# Swapping side chains on a nanobody against a Rho exchange factor

A lone arginine stands out in this site on a Rho guanine nucleotide exchange factor from Clostridiaceae. Around it lie strands rich in hydrophobic side chains and loops dotted with acids.

The target: MKKDVIISIRGKQELGDPEADVIELTTAGRFYRRGRAYYVSYEESEMTGLLGTRTTLKVQPDTVSVIRTGLSPSQLVFERGKRHVTLYHTEYGSMEVAVSTERIEHALTDEGGTIEVRYAIEIDHVHAGINELSVSVRDA

The starting nanobody: QVQLVESGGGLVQVGGSLRLSCVVSGSVSIILVVGWYRQAPGKRREMVADINRDIGRIYAGSVKGRFTISRDNAKKTSYLQMNNVKPEDTGVYYCRLKRSRDYWGQGTQVTVSS

The two are predicted to dock like this:
């Protein structure tokens, strides 16, 4: 199965912080299944500041990966009950980012559905906050 | 055409506070990837604070715990709250919006005096 979809993305960063904000995006994209994994893929836009980058969410039973390819490559891995460390590259330097997933839930079928992730972030071994990511996938 | 205009700079005493604002105008529906940078005389422009798509708010080590970046998409405005300022915070502060390219404001001078 492979089809065109509308992808709605909602991000909450640094939960409980009065200066924290909510990010909401809606975009067209592709939704497909390969084996036991679902893939939600879209081109980033000028609006997102990542023009020239394709973002793919790879959804496996216990793992969600956010993979960016193109002009702004990166990868974050969310795995239930696990801490993942990556070297995260930015235009102002690289930093060690650790992601500890507190909650991961997804309900995807060939018809679409939802992905929910709550995770803690550490930057160079210092706690930086708790974030949430919500993604919904529906027919175009 | 996108324009960024900083405001709120000026003279502030050591240990004091200052709030910088950056208003974005033009054909922009959302200010998603925004940051604040500063440049002291004879030094390179350095990141002070940034709102990262994946991580959240990121701060230079020299300002962590003292400065807070925020944004208000309804007003297309980014803020930098500067608390407990030090002499080394003196410089020109620039806001940055990353879209198809980087957009920069004209800068606002912050001078910390004893």
């Amino acid at each position: 199965m492979k089809k065109d979809v509308i992808i709605s993305i909602r991000g909450k960063q640094e939960l409980g912080d009065p200066e924290a904000d909510v990010i909401e995006l809606t975009t067209a994209g592709r939704f497909y299944r390969r084996g036991r994994a679902y893939y939600v893929s879209y081109e980033e836009s000028e609006m997102t500041g990542l023009l020239g980058t394709r973002t793919t969410l790879k959804v496996q039973p216990d793992t969600v990966s956010v993979i960016r390819t193109g002009l702004s490559p990166s990868q974050l891995v969310f795995e239930r009950g696990k801490r993942h460390v990556t070297l995260y590259h930015t235009e102002y330097g690289s930093m060690e980012v650790a992601v500890s997933t507190e909650r991961i839930e997804h309900a995807l079928t060939d018809e679409g559905g939802t992905i929910e992730v709550r995770y803690a972030i550490e930057i160079d071994h210092v706690h930086a906050g708790i974030n949430e990511l919500s993604v919904s996938v529906r027919d175009a | 055409q996108v324009q960024l205009v900083e405001s709120g700079g000026g003279l502030v005493q050591v240990g004091g506070s200052l709030r910088l604002s950056c208003v974005v105008s033009g054909s922009v529906s959302i200010i998603l990837v925004v940051g604040w940078y500063r440049q002291a005389p004879g030094k390179r422009r350095e990141m002070v604070a940034d709102i990262n798509r994946d991580i959240g708010r990121i701060y230079a080590g020299s300002v962590k715990g003292r400065f807070t970046i925020s944004r208000d998409n309804a007003k297309k405005t980014s803020y930098l709250q500067m608390n407990n300022v030090k002499p080394e915070d003196t410089g020109v502060y620039y806001c940055r919006l990353k879209r198809s390219r980087d957009y920069w404001g004209q800068g606002t001078q912050v001078t910390v005096s004893s």

Every structure and binding verdict here is computed, not measured. Numbering runs sequentially along each chain, without an antibody scheme. All swaps are in the binder, and each mutant is compared with the reference, the best design so far.

## I30L/G56E

In CDR1, I30 rests on target M47. In CDR2, G56 grazes target Q13, E14 and N131. Which way does affinity move with I30L/G56E?

Prediction: Sharply downward.

No reliable pose emerges. Glutamate may not fit where glycine lies close to the target, though neither swap is tested alone.

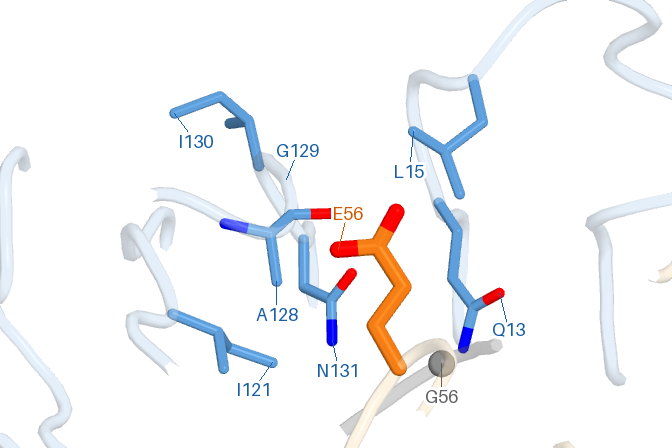
G56E near target Q13, I121 and N131, with the old side chain gray, the new one orange and target residues blue. Dashes in these pictures mark polar contacts in a single prediction; the text follows the consensus of the predictions, so the two can differ.

## N52H/K98G/R99F/S100G

N52 makes a backbone hydrogen bond to target Q13. In CDR3, K98 touches target G49, while R99 and S100 meet target E46, the arginine through a salt bridge. How would you describe the impact of these swaps?

Prediction: Negligible, most likely.

H52 keeps the backbone bond and adds packing against target Y88, while the swapped CDR3 residues only skim the surface. Gains and losses may cancel.

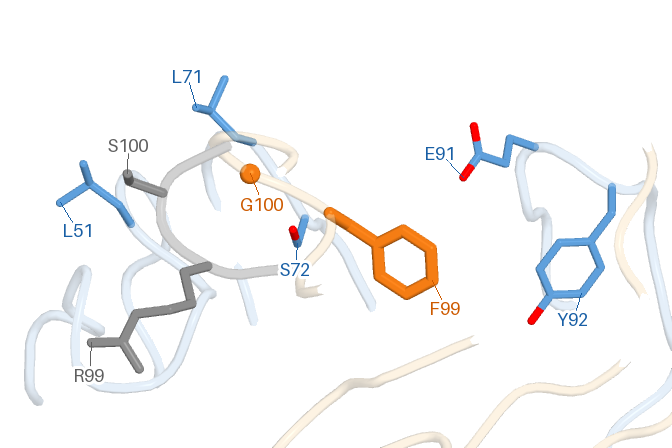
R99F/S100G near target L51, L71 and S72, with the old binder laid onto the new pose.

## D54Y/I55A/R57M/R96Y

D54 pairs with target R68, and I55 nestles against target Y88, V97 and I123. R57 forms salt bridges with target E14 and D17, as R96 does with target E91. Is this mutant stronger or weaker than the reference?

Prediction: Much weaker.

It finds no convincing pose. Stripping several charge pairs while shrinking a hydrophobic anchor is probably too much at once.

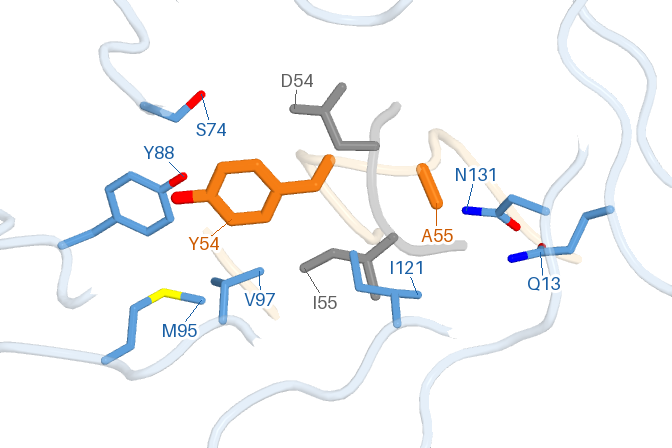
D54Y/I55A beside target Y88, V97 and I121.

## D54T/R96K

Besides pairing with target R68, D54 contacts target L76 and Y88. R96 pairs with target E91. Where does affinity go with D54T/R96K?

Prediction: Nowhere; it stays about level.

T54 hydrogen-bonds to target R68 and Y88, and K96 preserves the salt bridge. A negative charge at position 54 therefore looks dispensable.

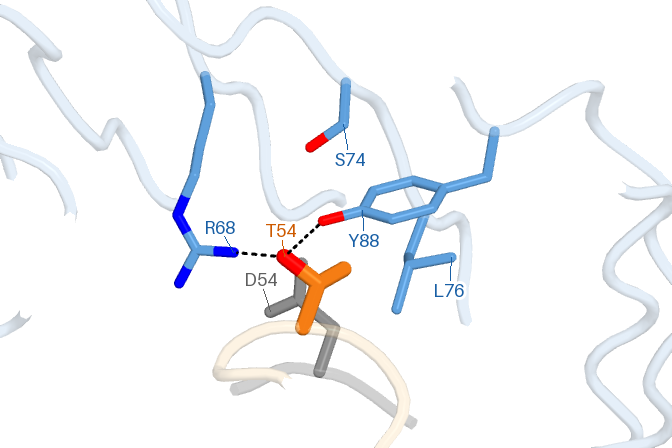
D54T with target R68, L76 and Y88.

## L32F/D50Y/R53N/S100T

L32 lies against target I23 and T48, D50 hydrogen-bonds to target Y92, and S100 touches target E46. R53 hydrogen-bonds to target Y42 and pairs with target E44. What is the impact on binding?

Prediction: Negative, most likely.

F32 and T100 add contacts, but Y50 loses its hydrogen bond and N53 keeps only a backbone bond to target Q13. The polar losses in CDR2 may outweigh the extra packing.

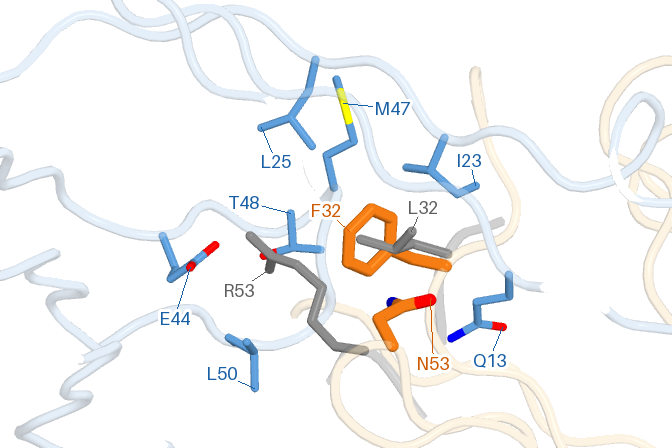
R53N/L32F among target Q13, I23, L25 and E44.

## R99T

This swap replaces only the CDR3 arginine that pairs with target E46. Does the mutant bind more strongly or more weakly than the reference?

Prediction: More weakly.

T99 merely brushes target G49. In this pose, a short neutral side chain apparently offers nothing to replace the salt bridge.

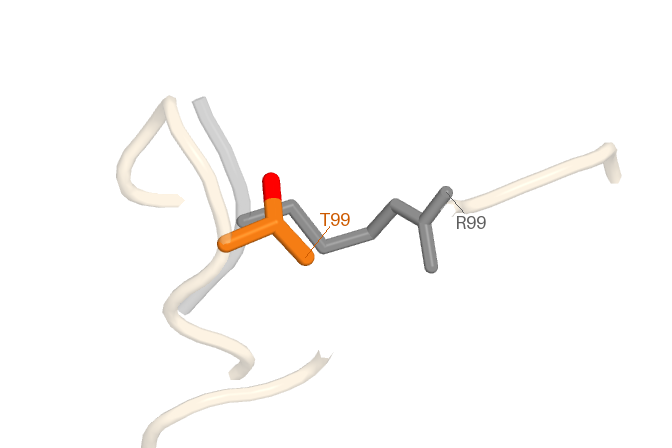
R99T, with the old binder laid onto the new pose and no target residue close enough to draw.

## D50E

At the start of CDR2, D50 both touches and hydrogen-bonds to target Y92. Which direction does affinity take with D50E?

Prediction: Downward.

E50 keeps the hydrogen bond but loses the packing, and binder R57 lets go of target E14. The charge is unchanged, so the extra length is the likely problem.

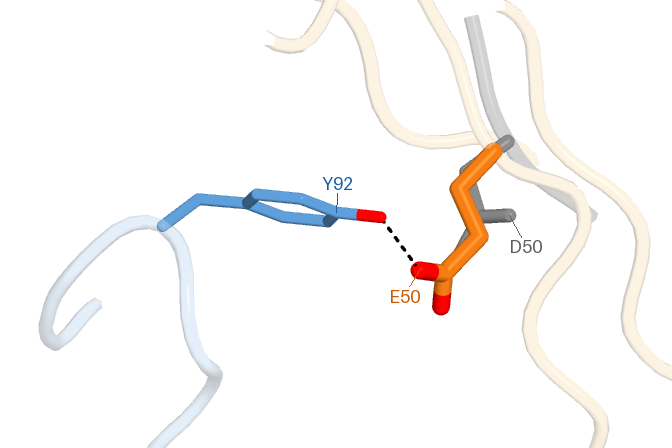
D50E beside target Y92.

## R53S/R57K

Both CDR2 arginines reach acids: R53 meets target E44, and R57 meets target E14 and D17. How do these swaps affect binding?

Prediction: Negatively, most likely.

S53 makes little contact, and K57 pairs with target D21 instead. Arginine's reach and multiple hydrogen-bond donors probably matter at one or both positions.

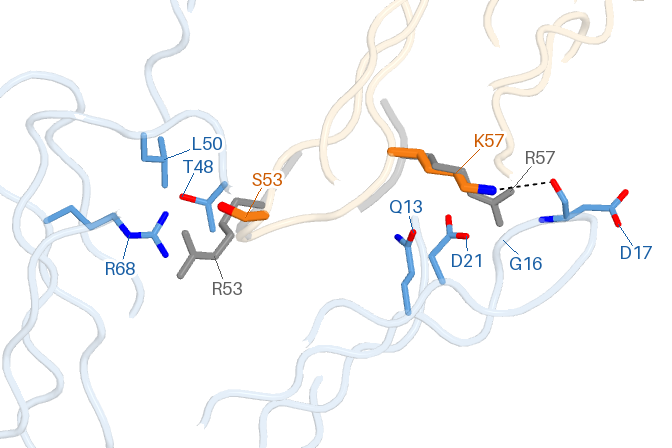
R53S/R57K with target D17, D21, T48 and R68.

## I30Y

I30 in CDR1 leans on target M47. Is a tyrosine mutant stronger or weaker than the reference?

Prediction: Neither, about on par.

Y30 leans on the same methionine. There seems to be room for a ring here, but no reward for it.

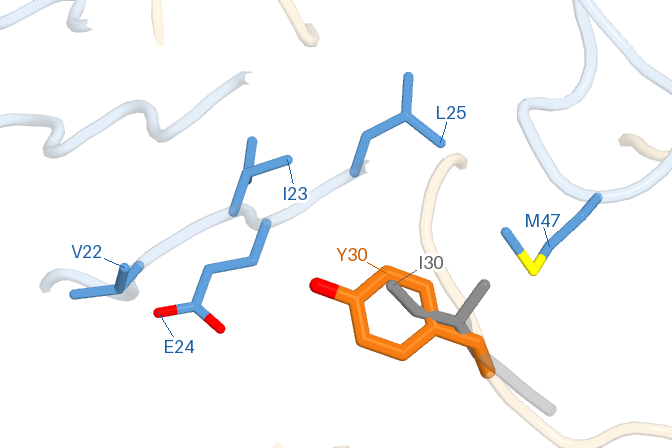
I30Y near target I23, L25 and M47.

## D54P

Alongside its side-chain contacts, D54 makes a backbone hydrogen bond to target Y119. Which way does affinity move with proline here?

Prediction: Far downward.

No dependable pose remains. Since threonine is tolerated, lost charge is an unlikely cause. Proline lacks an amide hydrogen and restricts the backbone, either of which could disrupt this loop.

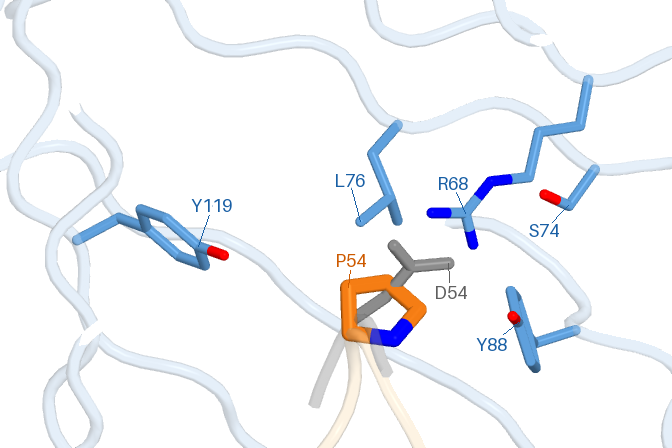
D54P among target R68, Y88 and Y119.

## D50G/R53W

D50 holds target Y92, while R53 engages target Y42 and E44. How would you describe the impact of D50G/R53W?

Prediction: Strongly negative, most likely.

G50 has no lasting contact, and W53 reaches target I9 and L133 but gives up arginine's polar bonds. Binder N52 and I55 also lose backbone hydrogen bonds, suggesting that CDR2 sits less well.

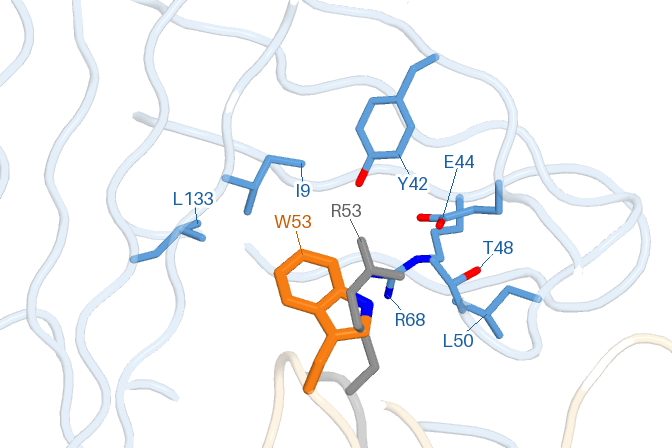
R53W with target I9, Y42, E44 and L133.

## I31L/D54F/K98G/S100G

I31 has no stable contact, D54 pairs with target R68, and K98 and S100 touch target G49 and E46, respectively. Is this mutant a stronger or weaker binder?

Prediction: Stronger. It replaces the starting design as the reference.

F54 packs against target V66, R68, L76 and L133, with backbone bonds to target Y119 and N131. The pose shifts: binder S27 and S29 gain hydrogen bonds to target E46 and M47, while binder D50 leaves target Y92.

L31 and the glycines make only glancing contact. Filling a hydrophobic pocket with phenylalanine is a plausible explanation, but the other swaps may help the binder resettle, so credit belongs to the set.

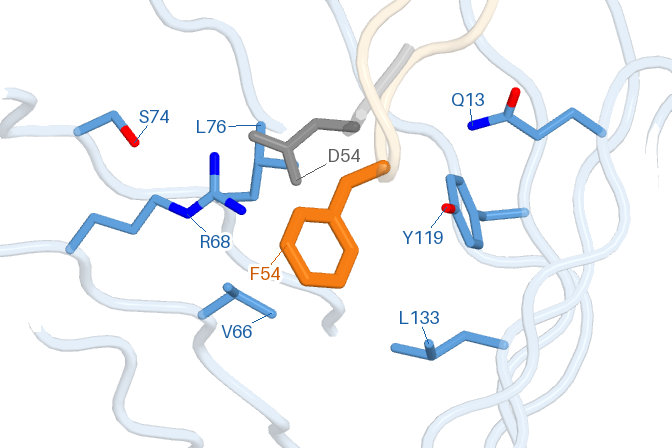
D54F among target V66, R68, L76 and L133.

## I55T/R96V

In the new reference, I55 sits against target Y88, V97 and I121, and R96 still pairs with target E91. Where does affinity go with I55T/R96V?

Prediction: Steeply downward.

The mutant has no credible pose. A hydroxyl in a greasy patch, a missing salt bridge, or both could be responsible.

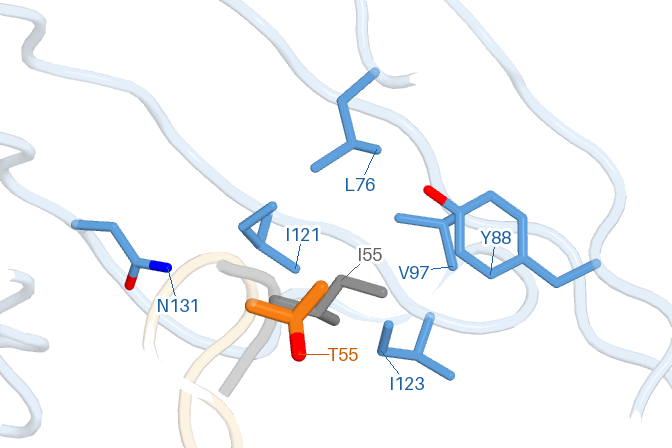
I55T beside target Y88, V97 and I121.

## R99T in the shifted pose

R99 now hydrogen-bonds to target Y88 instead of pairing with target E46. What impact does R99T have in this setting?

Prediction: Positive, most likely. The swap joins the reference.

T99 hydrogen-bonds to target S72. The swap that hurt earlier now has no salt bridge to break, which may explain the reversal. A side chain's value depends on the pose around it.

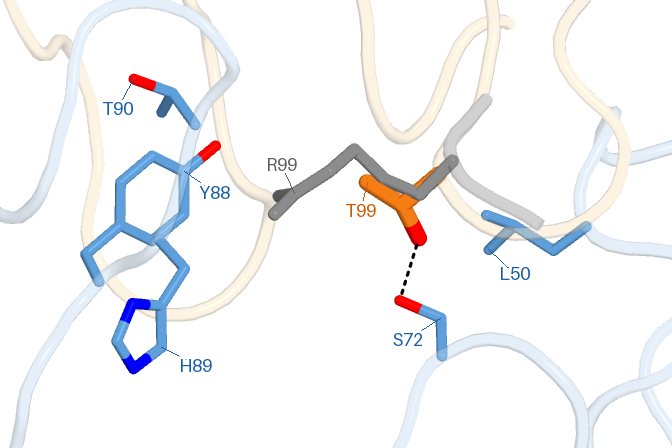
R99T near target L50, S72 and Y88.

## L31F/R53F/F54W/I55N

L31 grazes target I23, and R53 bonds to target Y42 and E44. F54 contacts target V66, L76 and L133, while I55 covers target Y88, V97 and I121. Is this mutant stronger or weaker than the reference?

Prediction: Far weaker.

No trustworthy pose appears. Tryptophan may overfill the pocket, F53 cannot form a salt bridge, and N55 is polar, but their effects cannot be separated.

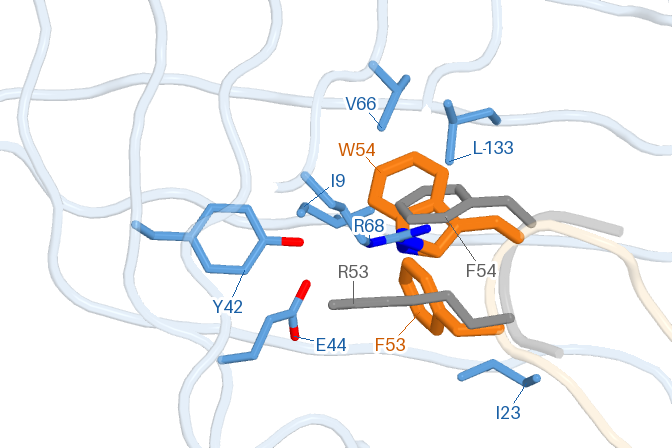
F54W/R53F with target Y42, E44, V66 and L133.

## L32G/N52R

L32 touches target I23, T48 and L50. N52 rests on target Y88 and makes a backbone bond to target Q13. Which direction does affinity move with L32G/N52R?

Prediction: Upward. Both swaps are kept.

R52 lies along target Y88 and T90 and forms a salt bridge with target E91, while G32 hardly reaches the target. The pose shifts again, and binder D50 regains target Y92. Removing leucine may make room for this arrangement, though neither swap is isolated.

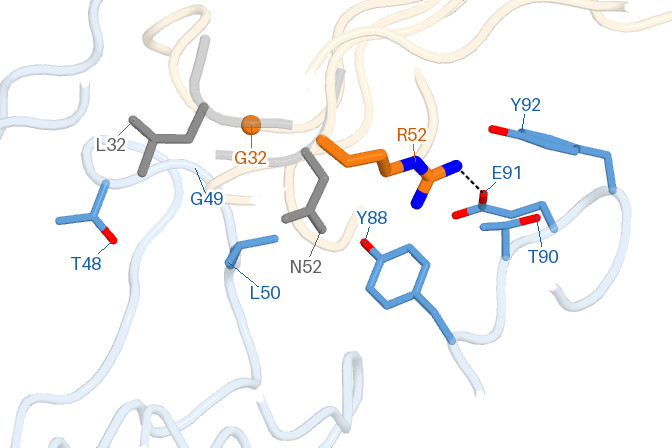
N52R/L32G near target G49, Y88, T90 and E91.

## The resulting design

The best design carries I31L/L32G/N52R/D54F/K98G/R99T/S100G. It is predicted to bind far better than the start, with a confidently modelled interface.

Its sequence: QVQLVESGGGLVQVGGSLRLSCVVSGSVSILGVVGWYRQAPGKRREMVADIRRFIGRIYAGSVKGRFTISRDNAKKTSYLQMNNVKPEDTGVYYCRLGTGRDYWGQGTQVTVSS

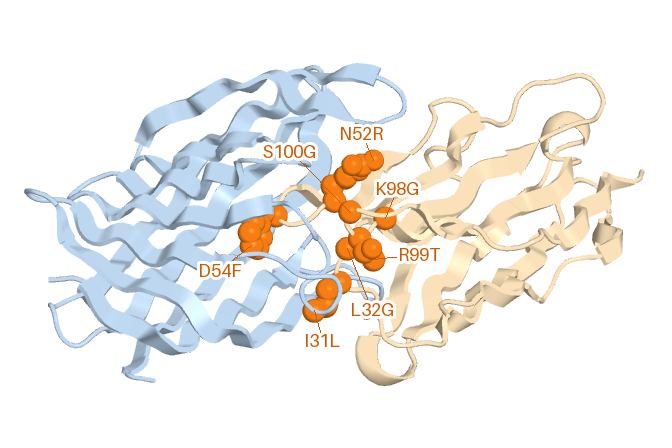
The final complex, with the target pale blue, the binder pale orange and side chains that differ from the start as orange spheres.

## What this target wants

The predictions favor a CDR2 with a hydrophobic center. In the final model, F54 meets target I9, V66 and L133, I55 covers target Y88, V97 and I123, and both make backbone hydrogen bonds to the target's strands.

Around that center, they favor positive side chains facing acids: R52 and R96 with target E91, R53 with target E44, R57 with target E14 and D17, and framework R71 with target D21. A short aspartate at position 50 suits target Y92. Small residues at 32 and 98 through 100 suit the final pose, where binder T99, R101 and Y103 gather around target E46.

The predictions argue against proline at 54, glutamate at 50, and removing R99 while it holds a salt bridge. Every mutant that replaces R53, I55 or R57 also fares worse, as does the one with glutamate at 56. Those swaps always come with others, but the cautious choice is to leave these positions alone.